The surface of this bacterial DUF2493 domain-containing protein asks a binder to handle two kinds of chemistry at once. Nonpolar side chains from a helix, a strand and nearby loops lie beside acidic loop residues, with arginines and exposed backbone mixed in. A nanobody has to cover the greasy part while offering the polar groups something in exchange for the water they lose.

Target sequence: MRVFVCGGRGFTDRESLRSALDRIASGARIDVVIHGDAAGADRLAGEWARLSGIRELAFPADWERHGRAAGPIRNRRMLVEGEPDLVVAFPGGRGTANMMRQARAAGVPVLEPITASGETSGR

Starting nanobody: QLQLVESGGGLVQAGGSLRLSCTASGSANRMGWFRQGPGKEREFVAVIFIRYGFTFYVDSVKGRFTISRDNAKNTLYLQMNSLKSEDTAVYYCAAGTRESGSGQVYWGKGTRVTVSS

Co-folded model of the target and the binder:
């Protein structure tokens, strides 16, 4: 299973991210962790993958080339080239919202272990 | 190319149940359901990863909806219990495959579910 992780550059909740990814890994083999190579959720996902012996695939945004469009362009590239089976989205801003919209349109399941309201995902 | 044929949609009263079916013409690595309500964007509902047996649900349907598969018939099911008016949507079967090496996603035409009070 190819798992893409996204979330805010200010996301620091390592334990919630670890718990979510550990739960997924307990039910399925994770072959690669895909992320955008940013601070926050992306960095924490990379740390989890290395500690778990799982390969990483990073897709940094090219802000110098694309300016404000760099995030959405990189998100498109991650779907097309990364070919994720599952998106795990942690709290974030417009870039995370854009990623979730593109994933849903492409028919990739999207999990939000922690909602934008700061609580556990819905009841 | 993978073809998906959905059935089982209809009109049901709130609190009622429906079972959706989706028959696939070939193999997939995952199959699932998405839905689109009136005036809303398409949203994820449930998925099963076929080789892994791993399932996920959107939180709003947890405990009410059950995804399952009959491998012999290449048929995906969604059992929907305790239906609410907010479950009213067109439900789409989706299947992801890597056997061509493209990571292609295929969609059914959709089946309409209407939940009345």

All structures and effects here came from computational prediction and may not reflect real binding. Residues are numbered sequentially along each chain, with no antibody numbering scheme.

## G103N

The predicted outcome of G103N was a large gain in binding over the starting design. In CDR3, the binder's third recognition loop, Gly103 had only grazed the target's Glu83. Asn103 rested against Glu83, made a backbone hydrogen bond with it and hydrogen-bonded to the backbone of target Pro84. Binder Phe34 also gained contact with target Arg104. Giving that acidic loop a polar partner probably helped, and this mutant became the current lead.

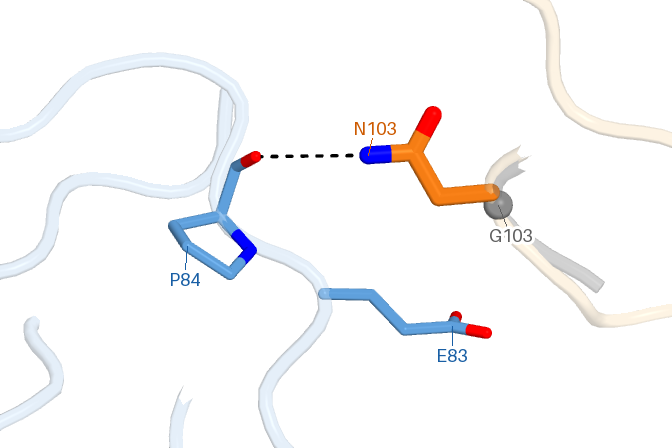
G103N beside target Glu83 and Pro84, with the old residue in gray, the new side chain in orange and target residues in blue. Only one of the repeated predictions is pictured each time, with dashes for its possible hydrogen bonds; some don't hold up in repeat predictions, and the text doesn't count them.

## F49N and F54G

Taken together, F49N and F54G gave a mutant predicted to bind far less tightly than the current lead. In CDR2, Phe49 had covered target Met1 and Asp85, while Phe54 lay against target Ile24, Gly27 and Ala28. The mutant could not be placed reliably on the target. Lost nonpolar bulk was a plausible cause, though neither change was tested alone.

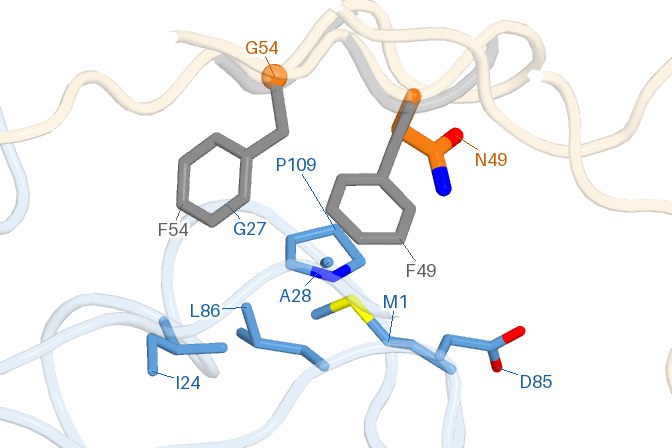
F49N and F54G laid onto the earlier design's pose, near target Met1, Ile24, Gly27, Ala28 and Asp85.

## F49I and Y52S

For F49I with Y52S, the computed effect on binding was strongly unfavorable. The changes removed the CDR2 rings that had met target Met1 and Asp85 (Phe49) and Ala28 (Tyr52), and no dependable complex emerged. Isoleucine is hydrophobic, but its branched shape may have replaced a flat ring poorly. The much smaller serine could also have been responsible.

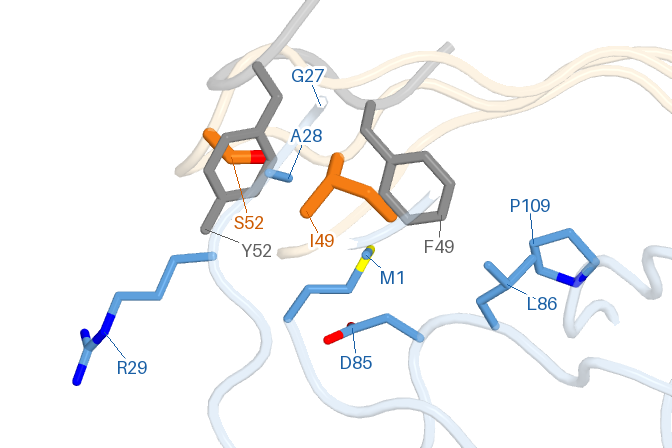
F49I and Y52S with target residues including Met1, Ala28, Arg29 and Asp85.

## V47I and Y52W

As a variant of the current lead, the V47I and Y52W mutant was modelled as a much weaker binder. Framework residue Val47 had sat against target Pro109, and Tyr52 against target Ala28. Both changes added bulk while keeping similar chemistry, so crowding was possible, but there was no trustworthy structure in which to check.

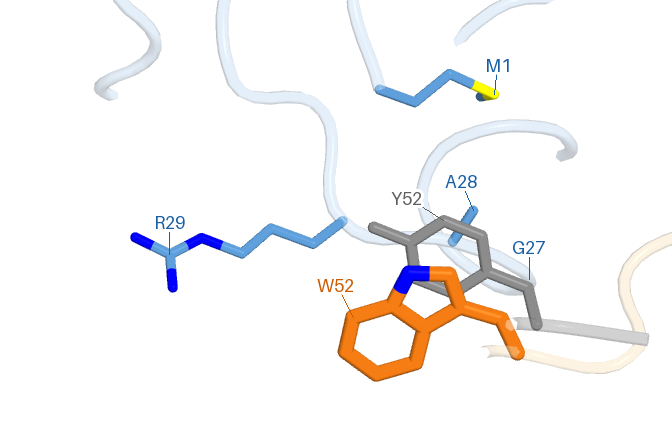
Y52W beside target Met1, Gly27, Ala28 and Arg29.

## R98F and G101S

R98F and G101S were expected to make the nanobody a far looser binder. In CDR3, Arg98 had formed salt bridges with target Glu83 and Asp85 and a hydrogen bond to the Glu83 backbone, despite lying near the target's positive Arg2. Gly101 had only brushed Glu83. The mutant's placement was uncertain. Phenylalanine offers neither charge nor side-chain hydrogen bonds, which made R98F the likelier culprit, though the pairing left that unproven.

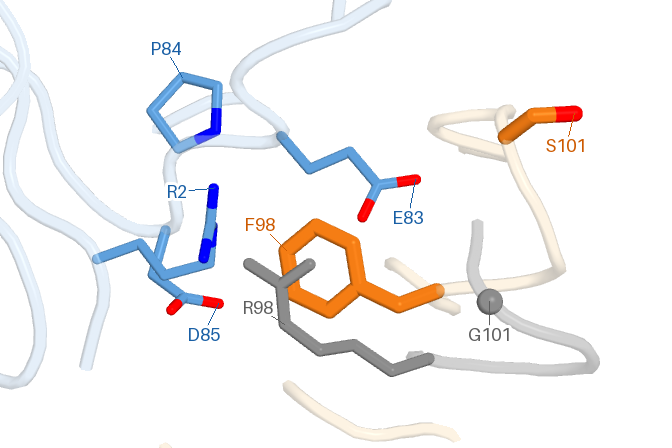
R98F and G101S near target Arg2, Glu83, Pro84 and Asp85.

## T55S and G101K

Put simply, T55S and G101K made the binder stick less tightly in the prediction. Thr55 in CDR2 had skimmed target Arg123, whereas serine made no consistent contact. Lys101, like the glycine, hardly reached target Glu83, so its charge earned no salt bridge. Binder Ser102 now leaned on Glu83 in place of Asn103, which traded its hydrogen bond to the target's Pro84 backbone for one to Leu79. This reshuffling of CDR3 may have caused the loss.

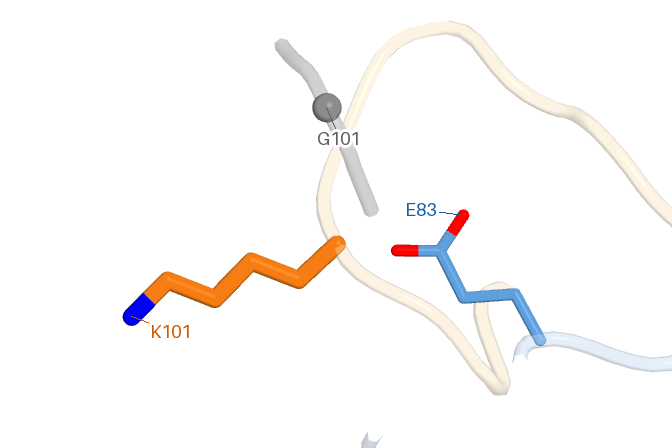
G101K near target Glu83, with the old binder laid onto the new pose.

## Y52R and F56Q

The modelled outcome of Y52R with F56Q was a loss of binding. Phe56, just after CDR2, had nestled among target Ile24, Leu86 and Leu111, and polar glutamine kept only Leu111. Arg52 exchanged tyrosine's packing against target Ala28 for glancing contacts with Gly27, Ala28 and Arg29. Binder Phe54 picked up target Met1, but binder Arg30 lost its packing with Pro109, and Asn103 its bond to Pro84. Poorer coverage of the nonpolar surface was a reasonable explanation.

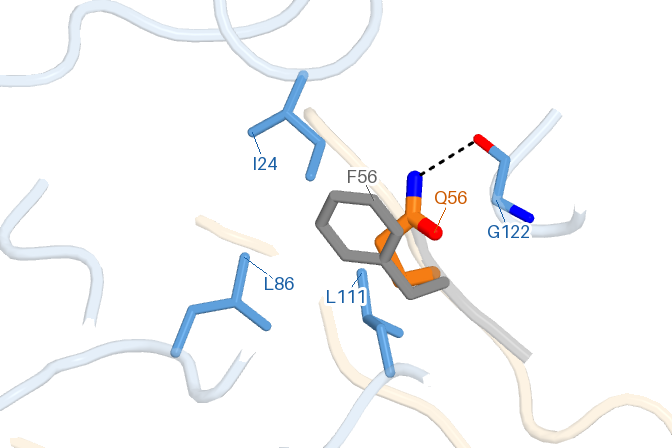
F56Q among target Ile24, Leu86, Leu111 and Gly122.

## V105T

Taken alone, V105T was predicted to bind less tightly than the current lead. Near the end of CDR3, Val105 had rested on target Gly107. Threonine instead lay against target Ala106 and hydrogen-bonded to its backbone. A hydroxyl must shed water to make such a bond, and the return here apparently did not cover that cost and the lost Gly107 contact.

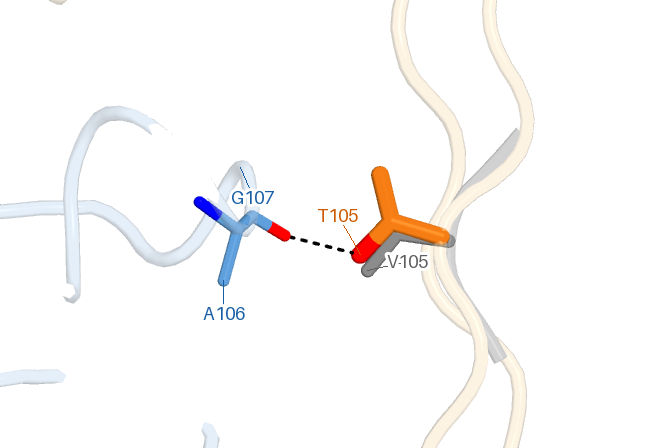
V105T beside target Ala106 and Gly107.

## F54L and N103R

For F54L with N103R, the predicted effect on binding was favorable. Arg103 kept asparagine's packing and backbone hydrogen bond with target Glu83, gave up the Pro84 bond and formed salt bridges with target Glu83 and Asp85. It also pressed against the like-charged target Arg2, as binder Arg98 stopped doing so. Leu54 only skimmed target Met1, Gly27 and Ala28, a lighter touch than phenylalanine's. The salt bridges seemed the likelier source of the gain, but the changes were not separated, and both entered the current lead.

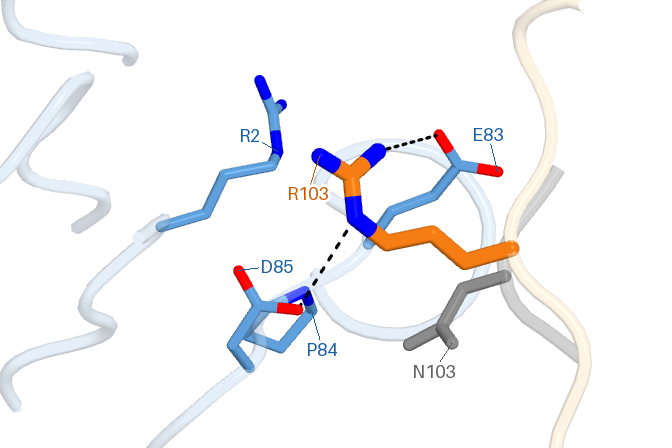
N103R among target Arg2, Glu83, Pro84 and Asp85.

## R30L and R103Y

The mutant carrying R30L and R103Y was computed to be a much weaker binder than the current lead. In CDR1, Arg30 had paired with target Asp85, hydrogen-bonded to the Gly107 backbone and lain against Pro109. Arg103 had bridged to target Glu83 and Asp85. No reliable bound arrangement remained, perhaps because so much polar contact was disturbed at once.

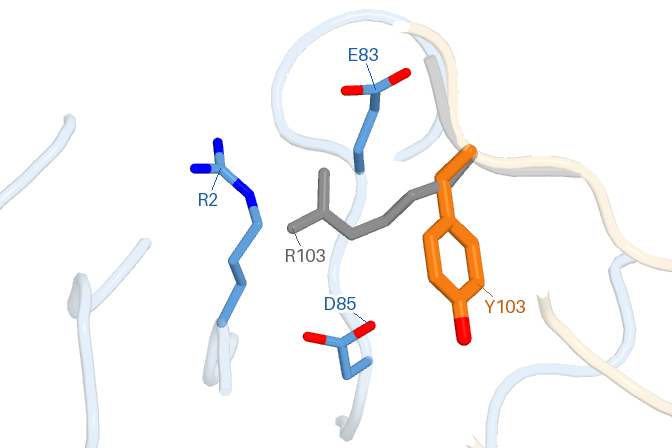
R103Y laid onto the earlier design's pose, near target Arg2, Glu83 and Asp85.

## F49M and F56Y

According to the prediction, F49M and F56Y together made a far looser binder. Phe49 had covered target Met1 and Asp85, and Phe56 the target's Ile24, Leu86 and Leu111. Methionine replaced a rigid ring with a flexible chain, while tyrosine kept its ring and added a hydroxyl. The former was the bigger change in shape, but without a credible complex, contacts could not settle the cause.

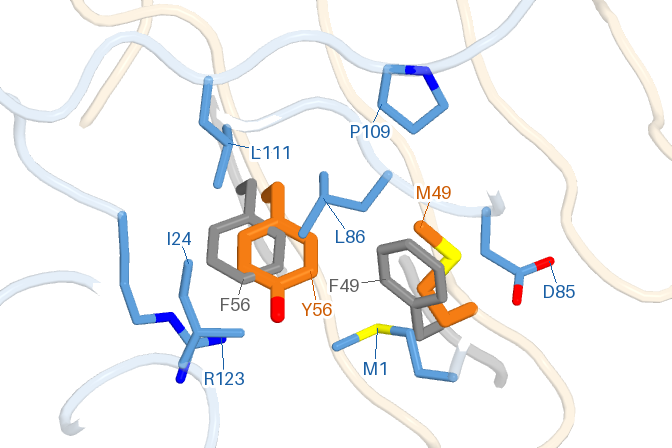
F49M and F56Y with target residues including Met1, Ile24, Asp85, Leu86 and Leu111.

## L54Y and F56M

In short, L54Y and F56M were predicted to make the binder stick much less tightly. Tyr54 regained the packing against target Ile24, Gly27 and Ala28 once made by phenylalanine. Met56 held target Leu86 and Leu111 but lost Ile24, and binder Tyr52 added target Arg29. These contacts did not explain so large a drop, although losing the ring at 56 may have mattered.

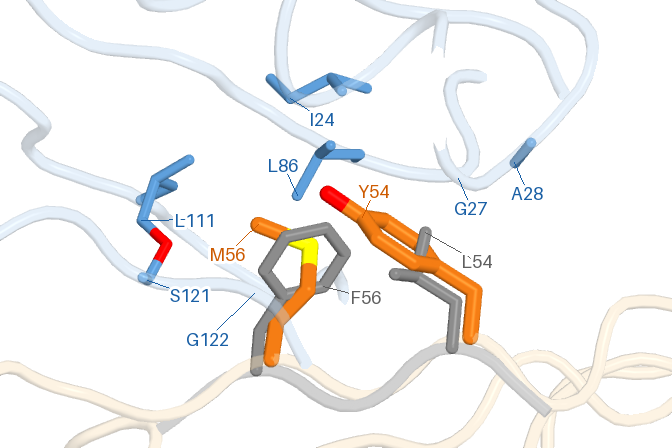
L54Y and F56M near target Ile24, Gly27, Ala28, Leu86 and Leu111.

## T97R and Q104G

The computed outcome of T97R with Q104G was a gain in binding. Neither CDR3 position made lasting contact with the target, before or after. Elsewhere, binder Asn29 gained a hydrogen bond to target Asp85, Tyr52 settled against target Arg29, and Arg98 again met target Arg2. The benefit was presumably indirect, perhaps through a change in the shape of CDR3. Both changes were carried into the current lead.

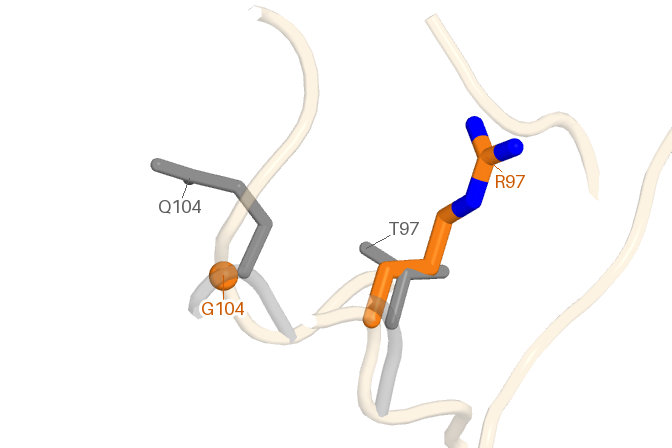
T97R and Q104G, with no target residue close enough to be drawn.

## F56Y

Taken alone, F56Y was expected to bind about as tightly as the current lead. Tyrosine retained target Leu86 and Leu111 and exchanged Ile24 for Arg123, suggesting that the site could accept a hydroxyl on the ring. This also pointed to F49M as the trouble in the earlier pair, although the lead had since changed. Phe56 stayed.

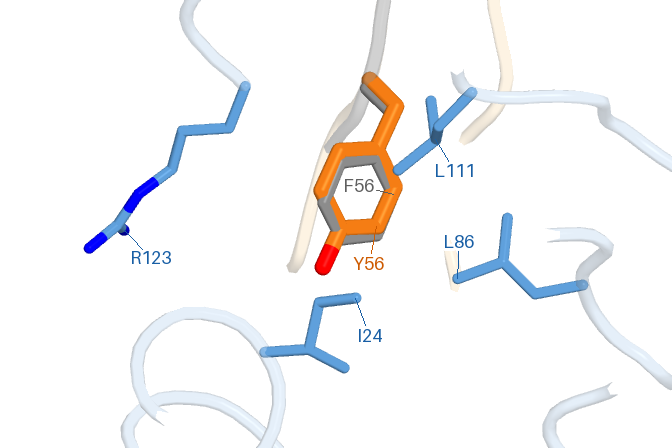
F56Y among target Ile24, Leu86, Leu111 and Arg123.

## F49D and R103G

For F49D with R103G, the modelled effect on binding was strongly unfavorable. Aspartate put a negative charge where Phe49 had touched target Met1 and the acidic Asp85, and glycine removed the side chain that had formed a salt bridge with target Glu83. No convincing complex was found. Repulsion, lost packing and lost attraction could all have contributed.

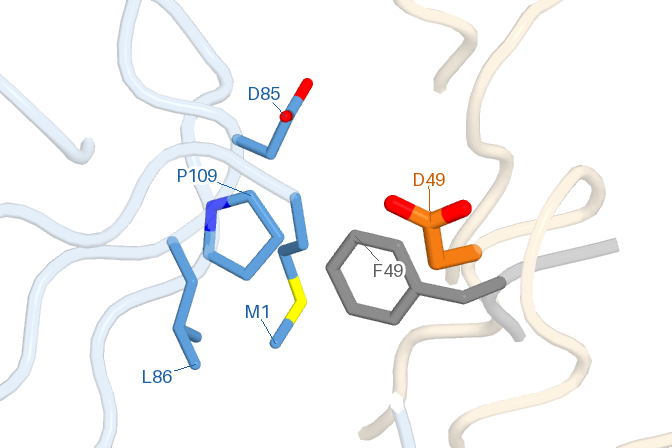
F49D near target Met1, Asp85, Leu86 and Pro109.

## F56S

As a variant of the current lead, F56S was a much weaker binder in the prediction. Phe56 had spanned target Ile24, Leu86 and Leu111, and with serine the nanobody had no well-defined position on the target. A small polar side chain probably could not cover that hydrophobic patch. Here the loss could be assigned to position 56 alone.

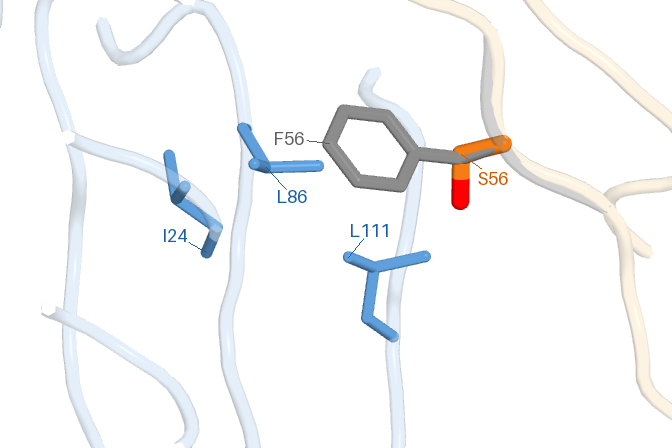
F56S laid onto the earlier design's pose, beside target Ile24, Leu86 and Leu111.

## R30Y

R30Y left predicted binding neither appreciably tighter nor looser. Tyrosine gave up arginine's salt bridge to target Asp85 but still lay against Asp85 and Pro109 and hydrogen-bonded to the Gly107 backbone. Binder Arg103 swapped its Glu83 salt bridge for backbone hydrogen bonds with target Glu83 and Pro84, and Phe49 gained target Leu86. Meanwhile, binder Asn29 lost its Asp85 bond and Arg98 its packing against Glu83. Reach and hydrogen bonding seemed to matter more than charge at position 30. The current lead kept Arg30.

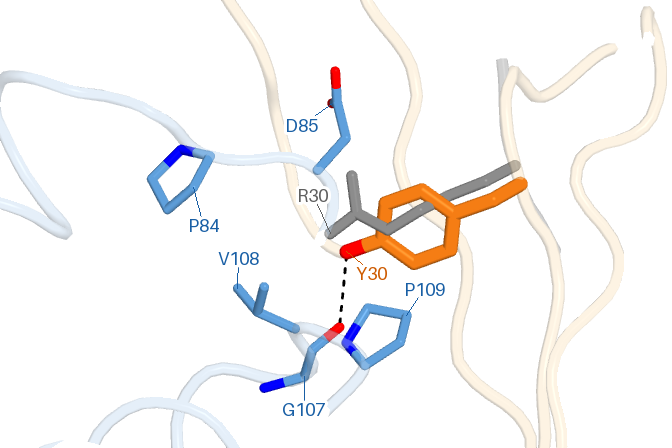
R30Y among target Pro84, Asp85, Gly107, Val108 and Pro109.

## F49Y

Put simply, the F49Y mutant was predicted to stick about as well as the current lead. Tyrosine preserved the packing against target Met1 and Asp85 and added a hydrogen bond to the Asp85 backbone, while binder Phe34 gained target Pro109. The ring appeared to do the useful work, with the new bond perhaps just repaying the cost of burying a hydroxyl. The change was not kept.

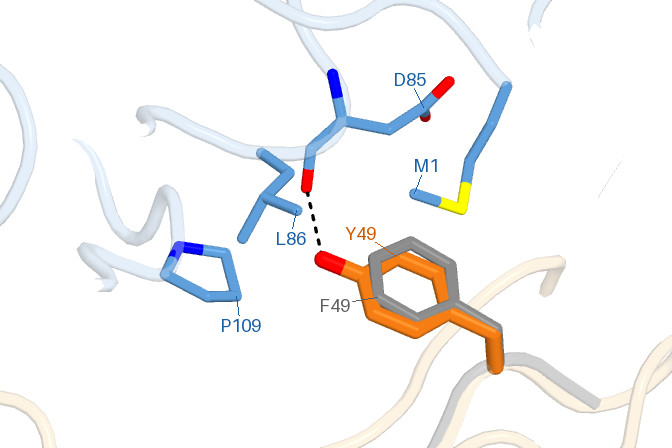
F49Y beside target Met1, Asp85, Leu86 and Pro109.

## The design and its target

The best design overall carried F54L, T97R, G103R and Q104G relative to the start, and was predicted to bind far better than the starting nanobody.

Final sequence: QLQLVESGGGLVQAGGSLRLSCTASGSANRMGWFRQGPGKEREFVAVIFIRYGLTFYVDSVKGRFTISRDNAKNTLYLQMNSLKSEDTAVYYCAAGRRESGSRGVYWGKGTRVTVSS

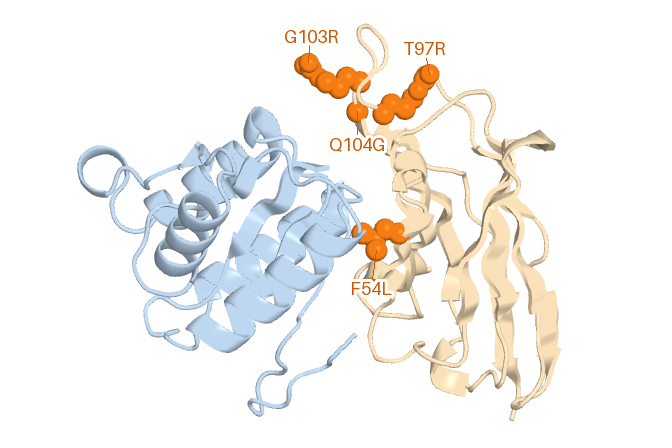
The whole final complex, with the target in pale blue, the binder in pale orange and side chains that differ from the start as orange spheres.

On the nonpolar side of this site, the predictions favored aromatic rings at binder position 49, against target Met1 and Asp85, and at 56, against the target patch around Leu86 and Leu111. Phenylalanine or tyrosine served at either. Every mutant lacking one of those rings fared worse, though only F56S isolated the effect. Position 54 could do without a ring, as the best design had leucine there.

On the acidic side, the predictions favored arginines at binder positions 98 and 103, facing the target loop bearing Glu83 and Asp85. Asparagine at 103 was also far better than glycine. Position 30 suited a long hydrogen-bond donor, arginine or tyrosine, that reached the target's Gly107 backbone. Binder Phe34, Phe44, Val47, Val105 and Trp107 covered the target stretch from Gly107 to Pro109, and Arg97 with Gly104 seemed to help indirectly.

The predictions argued against a small polar residue at 56 and threonine at 105. Less certainly, because those changes came in pairs, they also discouraged an acid at 49, extra bulk at 47, replacing Tyr52 and removing the arginine at 98 or 103. Overall, they favored keeping the hydrophobic surface covered by rings while long, positive side chains met the acidic loop.